Mutating an antibody Fv against a Methanomicrobiales DUF3006 protein

The target is a DUF3006 domain-containing protein from Methanomicrobiales, or possibly one domain of it: MRSITMVDTSKTVVMIIDRVENGYLILIPRDHPDEMIQFPQKYVGEFEEGDILELSIRKDESATREARDRISRMRERLMNR

The starting Fv, numbered sequentially along each chain: VH: QVQLVQSGAEVKKPGSSVKVSCKASGGSFRTRAYSWVRQAPGQGLEWMGGIYLILDRTNYAQKFQGRVTITADESTSTAYMELSSLRSEDTAVYYCARGPVLSREFYFWGQGTLVTVSS VL: DIVMTQSPDSLAVSLGERATINCKSSQSLLNSVNGINRLAWYQQKPGQPPKLLIYWASTRASGVPDRFSGSGSGTDFTLTISSLQAEDVAVYYCQQYSTQLITFGQGTKVEIK

A model of the two together, with the target as the first chain:
Amino acid sequence: MRSITMVDTSKTVVMIIDRVENGYLILIPRDHPDEMIQFPQKYVGEFEEGDILELSIRKDESATREARDRISRMRERLMNR
Amino acid sequence: QVQLVQSGAEVKKPGSSVKVSCKASGGSFRTRAYSWVRQAPGQGLEWMGGIYLILDRTNYAQKFQGRVTITADESTSTAYMELSSLRSEDTAVYYCARGPVLSREFYFWGQGTLVTVSS
Amino acid sequence: DIVMTQSPDSLAVSLGERATINCKSSQSLLNSVNGINRLAWYQQKPGQPPKLLIYWASTRASGVPDRFSGSGSGTDFTLTISSLQAEDVAVYYCQQYSTQLITFGQGTKVEIK
């Protein structure tokens, strides 16, 4: 039986919602409580004060590659005219 | 509604200890941070320390380090502050306070507990 | 520790006049990344706990009349009562919470002249 290998996800930061104000989530990192991040609520749905979030960022490798390939094809067409 | 209800006034002798309670209602207890602030008669506000329950962390003002212990009991939603080796200058009203969740602009205050230290 | 110094220690203002209270910190309270100063103002009447008026230096807390305003950045901050009312007689405190160690100013007593 093959075990599922965890793909290296970008770092996960545990954030606590301090409050919701003016359409923004006010996020405080659990491990760095003197820091703060304001994040627009519209991109992530509704949350309440006291909710605990995991924040991670992952690069979309395939979409990035597709965009680069499109630019390369466009340049090639212009150069071969 | 968030409410912070403190234990009653106490009269103590120098050299003894006092433990003041602060019962929280109207919100999640274990995701919050609670601070203790005292005010001697006719004097200003003095932060003593606080407990961050979700962080499992307690911070003390340097002036009180070694004499103050801040704890909490989740089963009763109660925070505690114990001050030892009491002196006459510890006579004050002791407040518990909290902000939104972890931020420390204090929206919510207990009614205060007068502790009188006299011989 | 960040020392918070208020001025004046007391002031007397006629009803309807402007009251101005200053607060100076020994270190900057400005977070240069998000532009926020973690400074608050409180009102305290005799026999009552303090009441939050202003946070982040200039944001009014819910339910606070708009005659109360806060301004300033870095090390110099001001609380203004644009038209003093009888119920505004109190002691006012500034508070820094930019680090894990909280400190208050010594207080400013506001009276009716």

All structures and effects on binding here are computed estimates, and none has been tested by experiment.

1. Q: Heavy-chain Arg57, in CDR-H2, only grazes target Asp31 and Pro33. In which direction does R57M push predicted binding? A: Nowhere; it stays about level, and the starting design remains the incumbent, the best so far. Met57 finds no lasting contact with the target. A positive charge near an aspartate can look useful, but this arginine is probably too peripheral to contribute much.

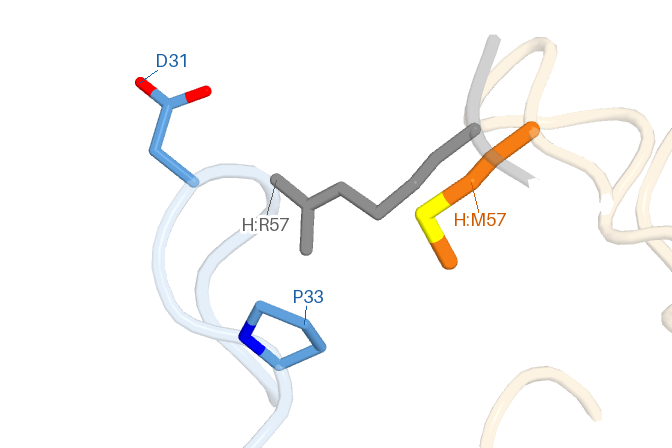
Heavy-chain R57M beside target Asp31 and Pro33, with the old side chain in gray, the new one in orange and target residues in blue. These views use one predicted model apiece and draw its polar contacts as dashes; the text counts only contacts that most of the models share.

2. Q: Light-chain Tyr55, a framework residue, hydrogen-bonds to target Glu21. What is the expected affinity change for the Y55V mutant? A: A decrease. The mutant cannot be placed reliably on the target, so its contacts are unknown. Valine is much shorter than tyrosine and has no hydroxyl to offer a carboxylate, which makes loss of the Glu21 bond a likely cause.

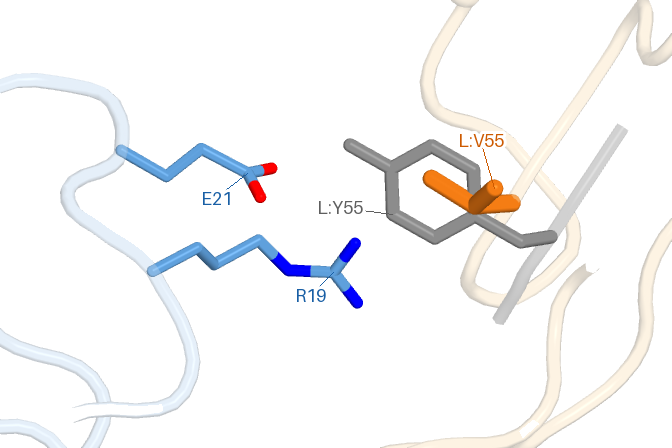
Light-chain Y55V with target Arg19 and Glu21.

3. Q: Heavy-chain Leu55, in CDR-H2, rests against target Arg30 and Pro33, while light-chain Thr99, in CDR-L3, brushes target Asp34. Does heavy-chain L55E + light-chain T99Y give better predicted affinity than the incumbent has? A: No, poorer affinity, and the modeled complex is too uncertain to interpret. Glutamate could in principle pair with Arg30, but it would replace a nonpolar contact with a charge close to target Asp31. The bulky tyrosine could also be responsible, since the two mutations arrive together.

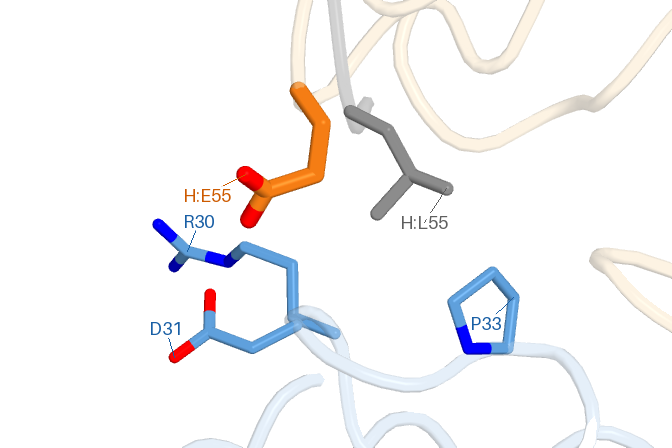
Heavy-chain L55E with target Arg30, Asp31 and Pro33.

4. Q: Heavy-chain Leu102, in CDR-H3, lies against target Ile16 and Ile28 and hydrogen-bonds through its backbone to target Asp18. Light-chain Tyr55 has its bond to target Glu21. Which way does heavy-chain L102D + light-chain Y55F move predicted binding? A: Sharply downward, with no dependable binding geometry. Aspartate would put a negative charge on a hydrophobic patch beside another carboxylate, and phenylalanine keeps the ring but drops the hydroxyl that reaches Glu21. Both are plausible costs, and their shares cannot be separated.

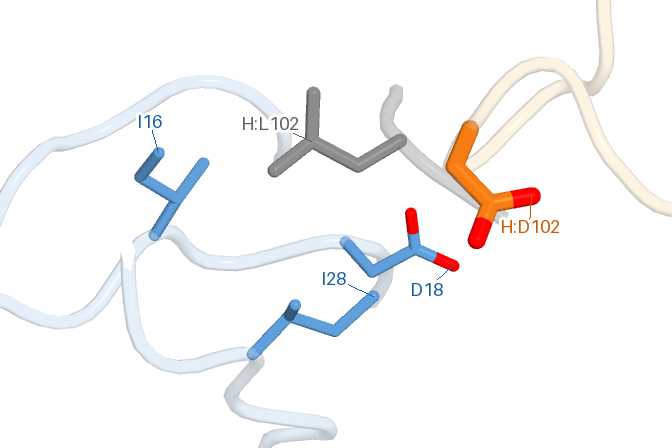
Heavy-chain L102D, laid onto the earlier design's pose, with target Ile16, Asp18 and Ile28.

5. Q: Light-chain Tyr55 bonds to target Glu21, and light-chain Thr99 is only just in touch with target Asp34. What affinity change is expected for light-chain Y55E + T99K? A: A large decrease. Again the model settles on no trustworthy arrangement. Glu55 would face Glu21 with a like charge where a hydrogen-bond donor used to be, and that repulsion is a reasonable suspect. Whether Lys99 helps or harms near Asp34 remains unknown.

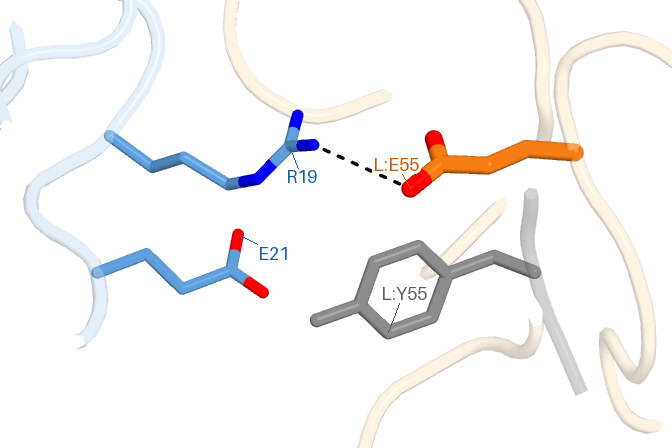
Light-chain Y55E with target Arg19 and Glu21.

6. Q: Heavy-chain Val101, in CDR-H3, makes a backbone hydrogen bond to target Asp18 and sits against target Asp18, Glu49 and Gly50. Is V101G predicted to bind better than the incumbent? A: No, more weakly, and its position on the target is uncertain. Glycine can still make backbone hydrogen bonds, but it has no side chain to fill space and gives the backbone more freedom. It may loosen the stretch of loop that grips Asp18.

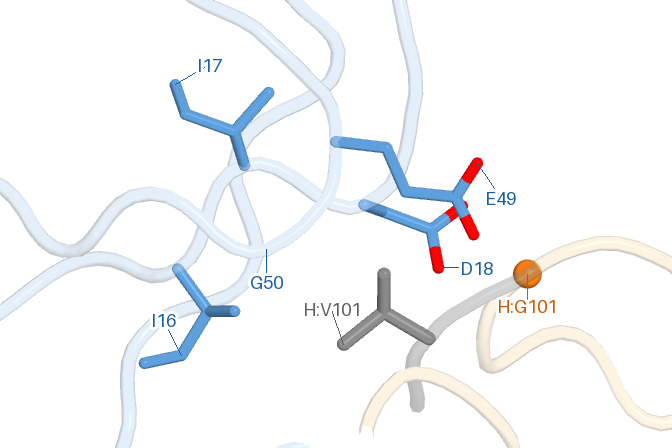
Heavy-chain V101G with target Ile16, Ile17, Asp18, Glu49 and Gly50.

7. Q: Heavy-chain Thr31, in CDR-H1, makes glancing contact with target Gly50, and light-chain Tyr55 donates its hydrogen bond to target Glu21. In which direction does heavy-chain T31F + light-chain Y55L push modeled binding? A: Downward, leaving no reliable complex to inspect. Leucine, like every replacement for Tyr55 so far, cannot supply the tyrosine's hydroxyl, and all of those mutants fall behind. Only Y55V tests that position alone, however, and here a phenylalanine crowding Gly50 could contribute as well.

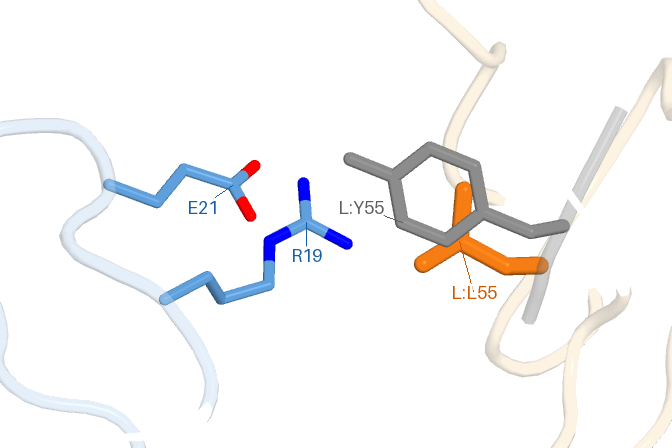
Light-chain Y55L with target Arg19 and Glu21.

8. Q: Heavy-chain Val101 touches target Asp18, Glu49 and Gly50, with its backbone bonded to Asp18. What is the expected affinity change for the V101A mutant? A: An increase, and this mutant becomes the incumbent. Ala101 keeps both the backbone bond and the close contact with Asp18 but no longer reaches Glu49 or Gly50. Heavy-chain Thr31 now settles against target Ile16 and Gly50 and hydrogen-bonds to the Gly50 backbone, while heavy-chain Ile54 loses its contact with Ile16. A methyl group seems to be the best fit: small enough to let CDR-H1 approach, yet more restraining than glycine.

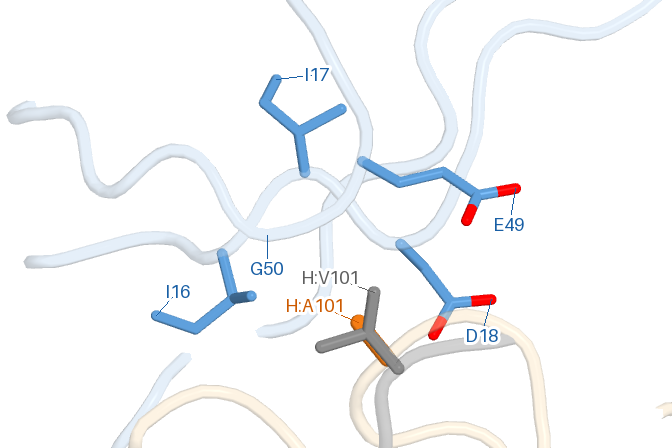
Heavy-chain V101A with target Ile16, Ile17, Asp18, Glu49 and Gly50.

9. Q: In the new incumbent, heavy-chain Leu55 lies across target Arg30, Asp31 and Pro33. Does L55R improve the predicted affinity? A: No, it lowers it. Arg55 stays against Arg30 and forms a salt bridge with Asp31, but leaves Pro33, and heavy-chain Ile54 comes away from target Ile52. Light-chain Asn31 and Arg38 gain hydrogen bonds to the backbone of target Asp34 and Pro33, respectively. The new polar contacts apparently do not repay the lost nonpolar ones. Both charges have now appeared at this position in weaker mutants, which suggests that it prefers a hydrophobic side chain.

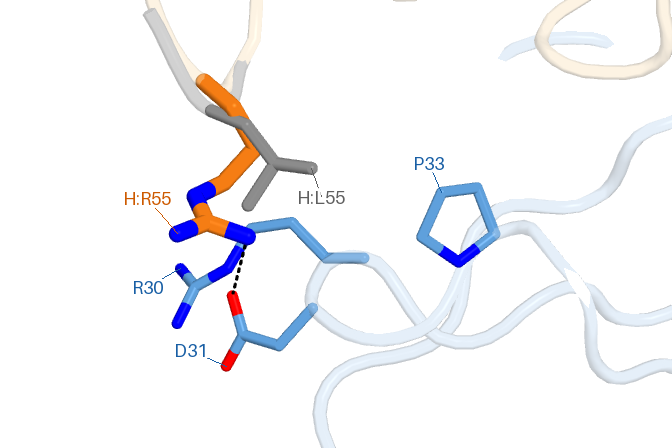
Heavy-chain L55R with target Arg30, Asp31 and Pro33.

10. Q: Heavy-chain Ser103, in CDR-H3, hydrogen-bonds to target Asp18 through its backbone. Where does S103I send predicted binding? A: Downward. Ile103 keeps that bond and adds side-chain contact with target Asp18 and Ile28. Heavy-chain Arg98 gains a salt bridge to target Glu49, and light-chain Trp56 meets target Glu21, but heavy-chain Thr31 loses its bond to the target Gly50 backbone. The contacts mostly look like gains and do not explain the result well. Perhaps a larger side chain this close to Asp18 disturbs how the loops sit.

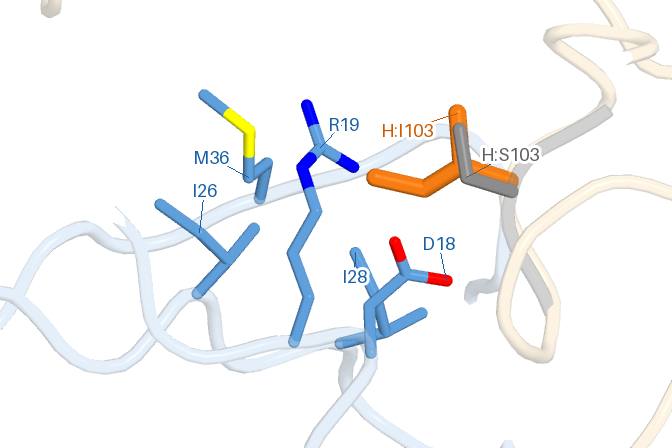
Heavy-chain S103I with target Asp18, Arg19, Ile26, Ile28 and Met36.

11. Q: Heavy-chain Ser28, in CDR-H1, has no regular contact with the target. Heavy-chain Glu105, in CDR-H3, forms a salt bridge with target Arg19 but lies near the like charge of target Asp18. What affinity change is expected for heavy-chain S28T + E105D? A: An increase, so both mutations join V101A in the incumbent. Thr28 still stays clear of the target, and Asp105 keeps both the salt bridge and the awkward neighbor. Elsewhere, heavy-chain Ser103 gains a hydrogen bond to Arg19, heavy-chain Arg32 gains one to the target Glu49 backbone, and light-chain Trp56 comes against target Glu21. The shorter acid may allow a snugger fit around Arg19, though neither mutation is tested alone.

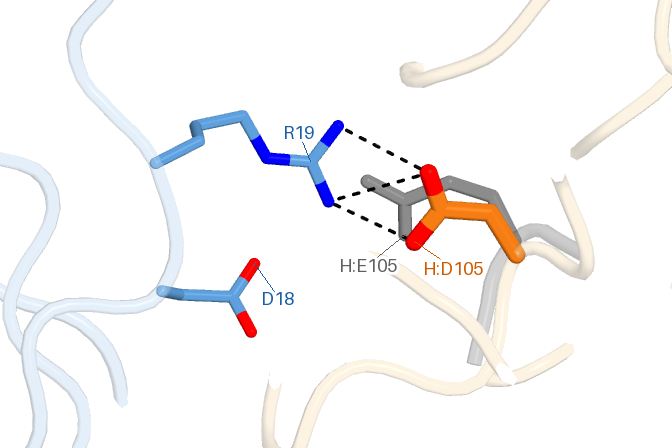
Heavy-chain E105D with target Asp18 and Arg19.

12. Q: Heavy-chain Arg32, in CDR-H1, holds target Glu49 by a salt bridge and a hydrogen bond to its backbone. Light-chain Ser98, in CDR-L3, skims target Asp34. Does heavy-chain R32L + light-chain S98K give better predicted affinity than the incumbent has? A: No, far poorer affinity, and no credible placement on the target emerges. Leucine can make neither of the arginine's polar interactions with Glu49, which is the likeliest explanation. A cost from the long, charged Lys98 cannot be excluded.

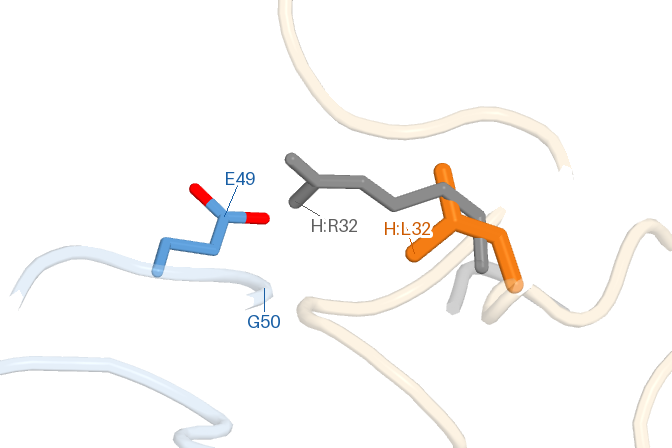
Heavy-chain R32L with target Glu49 and Gly50.

13. Q: Heavy-chain Thr31 now nestles against target Ile16, Gly50 and Ile52 and bonds to the Gly50 backbone. Heavy-chain Ser103 has its backbone bond to target Asp18 and a hydrogen bond to target Arg19. In which direction does heavy-chain T31V + S103D push predicted binding? A: Downward. Val31, similar in shape but lacking a hydroxyl, keeps Gly50 and Ile52 while losing the hydrogen bond and Ile16. Asp103 retains the backbone bond, pairs with Arg19 and touches target Ile28, but brings its charge close to Asp18. Heavy-chain Arg104 gains a salt bridge to target Asp34, whereas heavy-chain Arg32 loses its bond to the target Glu49 backbone and light-chain Gln100 leaves target Pro33. A looser CDR-H1, repulsion from Asp18, or both may outweigh the new salt bridges.

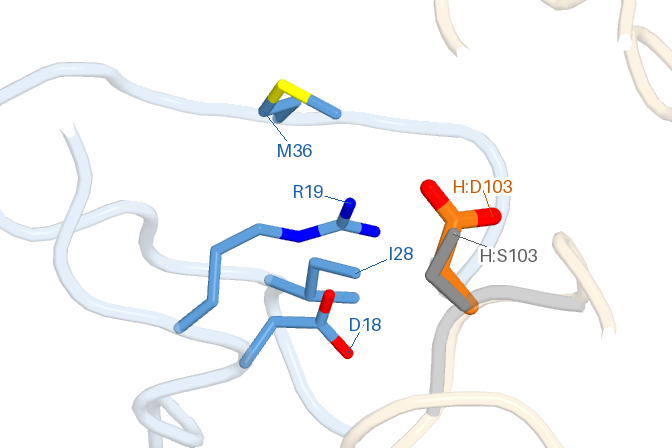
Heavy-chain S103D with target Asp18, Arg19, Ile28 and Met36.

14. Q: Heavy-chain Tyr107, in CDR-H3, makes no consistent contact with the target, and light-chain Asn31, in CDR-L1, lightly touches target Asp34. What is the expected affinity change for heavy-chain Y107H + light-chain N31D? A: An increase, and both mutations are carried forward. His107 just reaches target Arg19, and light-chain Asp31 has no lasting target contact. The larger changes are nearby: light-chain Asn34 now lies against target Met36 and hydrogen-bonds to target Gln38, including through its backbone. Light-chain Arg38 gives up its bonds to the backbone of target Asp34 and Glu35, and light-chain Trp56 leaves Met36. The gain may come indirectly from a repositioned CDR-L1, but it cannot be assigned to either mutation.

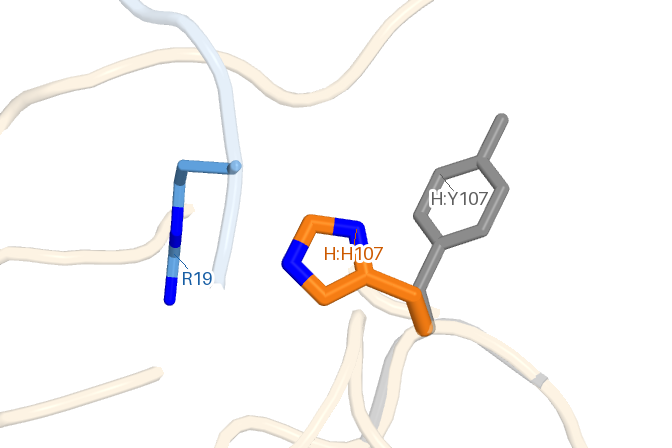
Heavy-chain Y107H with target Arg19.

15. Q: Light-chain Arg38, in CDR-L1, is now in only faint contact with target Asp34, Glu35 and Met36. Is R38I predicted to bind better than the incumbent? A: No, about equally, so the incumbent keeps its arginine. Ile38 does not engage the target, and heavy-chain Pro100 loses contact with target Glu49. With its hydrogen bonds already gone, the arginine probably has little left to contribute, despite the acidic residues nearby.

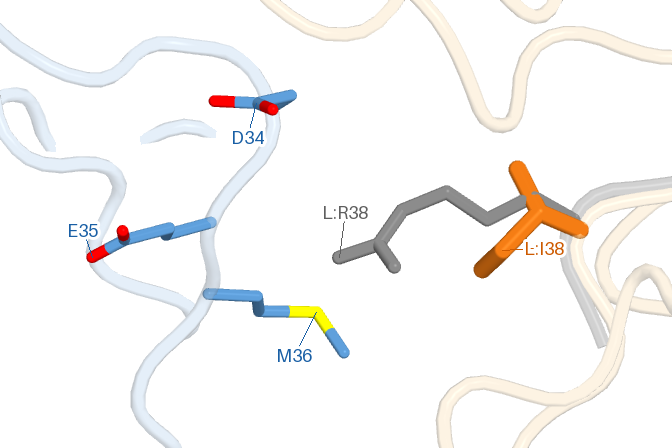
Light-chain R38I with target Asp34, Glu35 and Met36.

16. Q: Heavy-chain Ala101 sits against target Asp18 and bonds to it through the backbone, while heavy-chain Asp105 forms a salt bridge with target Arg19. Which way does heavy-chain A101T + D105E move predicted binding? A: Sharply downward. Thr101 adds a hydrogen bond to Asp18 and contact with target Ile16. Glu105 keeps the salt bridge but brings back the like-charge approach to Asp18, which the incumbent avoids. Heavy-chain Leu102 and Ser103 and light-chain Arg38 gain contacts too, yet heavy-chain Thr31 loses its hold on target Gly50, and heavy-chain Arg32 loses its bond to the target Glu49 backbone. Threonine is branched like the original valine and may likewise keep CDR-H1 away, although the longer acid could share the blame.

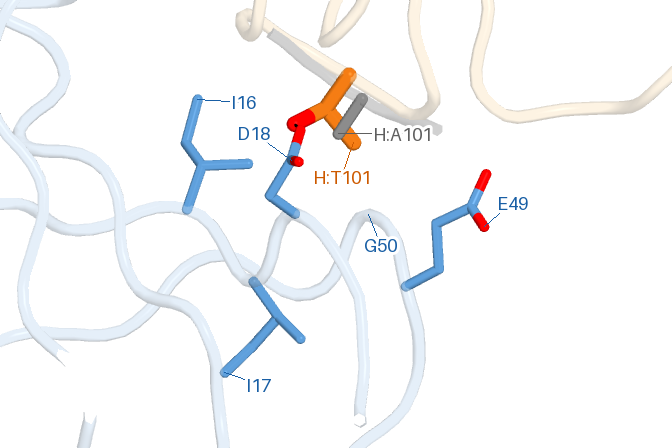
Heavy-chain A101T with target Ile16, Ile17, Asp18, Glu49 and Gly50.

The best design overall is mutant 14, carrying heavy-chain S28T + V101A + E105D + Y107H and light-chain N31D. It is predicted to bind far better than the starting Fv, with moderate confidence in the modeled interface. Its sequence is: VH: QVQLVQSGAEVKKPGSSVKVSCKASGGTFRTRAYSWVRQAPGQGLEWMGGIYLILDRTNYAQKFQGRVTITADESTSTAYMELSSLRSEDTAVYYCARGPALSRDFHFWGQGTLVTVSS VL: DIVMTQSPDSLAVSLGERATINCKSSQSLLDSVNGINRLAWYQQKPGQPPKLLIYWASTRASGVPDRFSGSGSGTDFTLTISSLQAEDVAVYYCQQYSTQLITFGQGTKVEIK

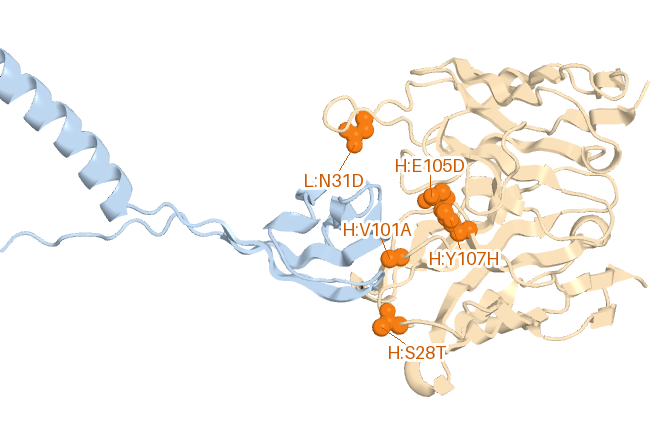
The whole final complex, with the target in pale blue, the binder in pale orange and the side chains that differ from the start as orange spheres.

What does this target want from a binder? The predictions favor a CDR-H3 whose backbone grips target Asp18 through heavy-chain positions 101 to 103. They favor alanine at 101, hydrophobic leucine at 102 against target Ile16 and Ile28, a small serine at 103, and a short acid at 105 to pair with target Arg19. Around this center, they favor heavy-chain Thr31 and Arg32 bonding to target Gly50 and Glu49, and nonpolar heavy-chain Ile54 and Leu55 covering target Ile52, Arg30 and Pro33. On the light chain, they favor the Tyr55 hydroxyl at target Glu21, with Trp56 against target Arg19, Glu21 and Ile26, and Asn34 reaching target Met36 and Gln38. Several of these preferences rest on paired mutations or on modeled contacts alone.

Heavy-chain Arg57 and light-chain Arg38 each tolerate the nonpolar replacement tried. The predictions argue against glycine or a branched side chain at heavy-chain 101, extra bulk at 103, charge at heavy-chain 55 or 102, and further acids crowding target Asp18 or Glu21. They also discourage trading the CDR-H1 hydrogen bonds for new contacts elsewhere, since several mutants that do so are predicted to bind more weakly.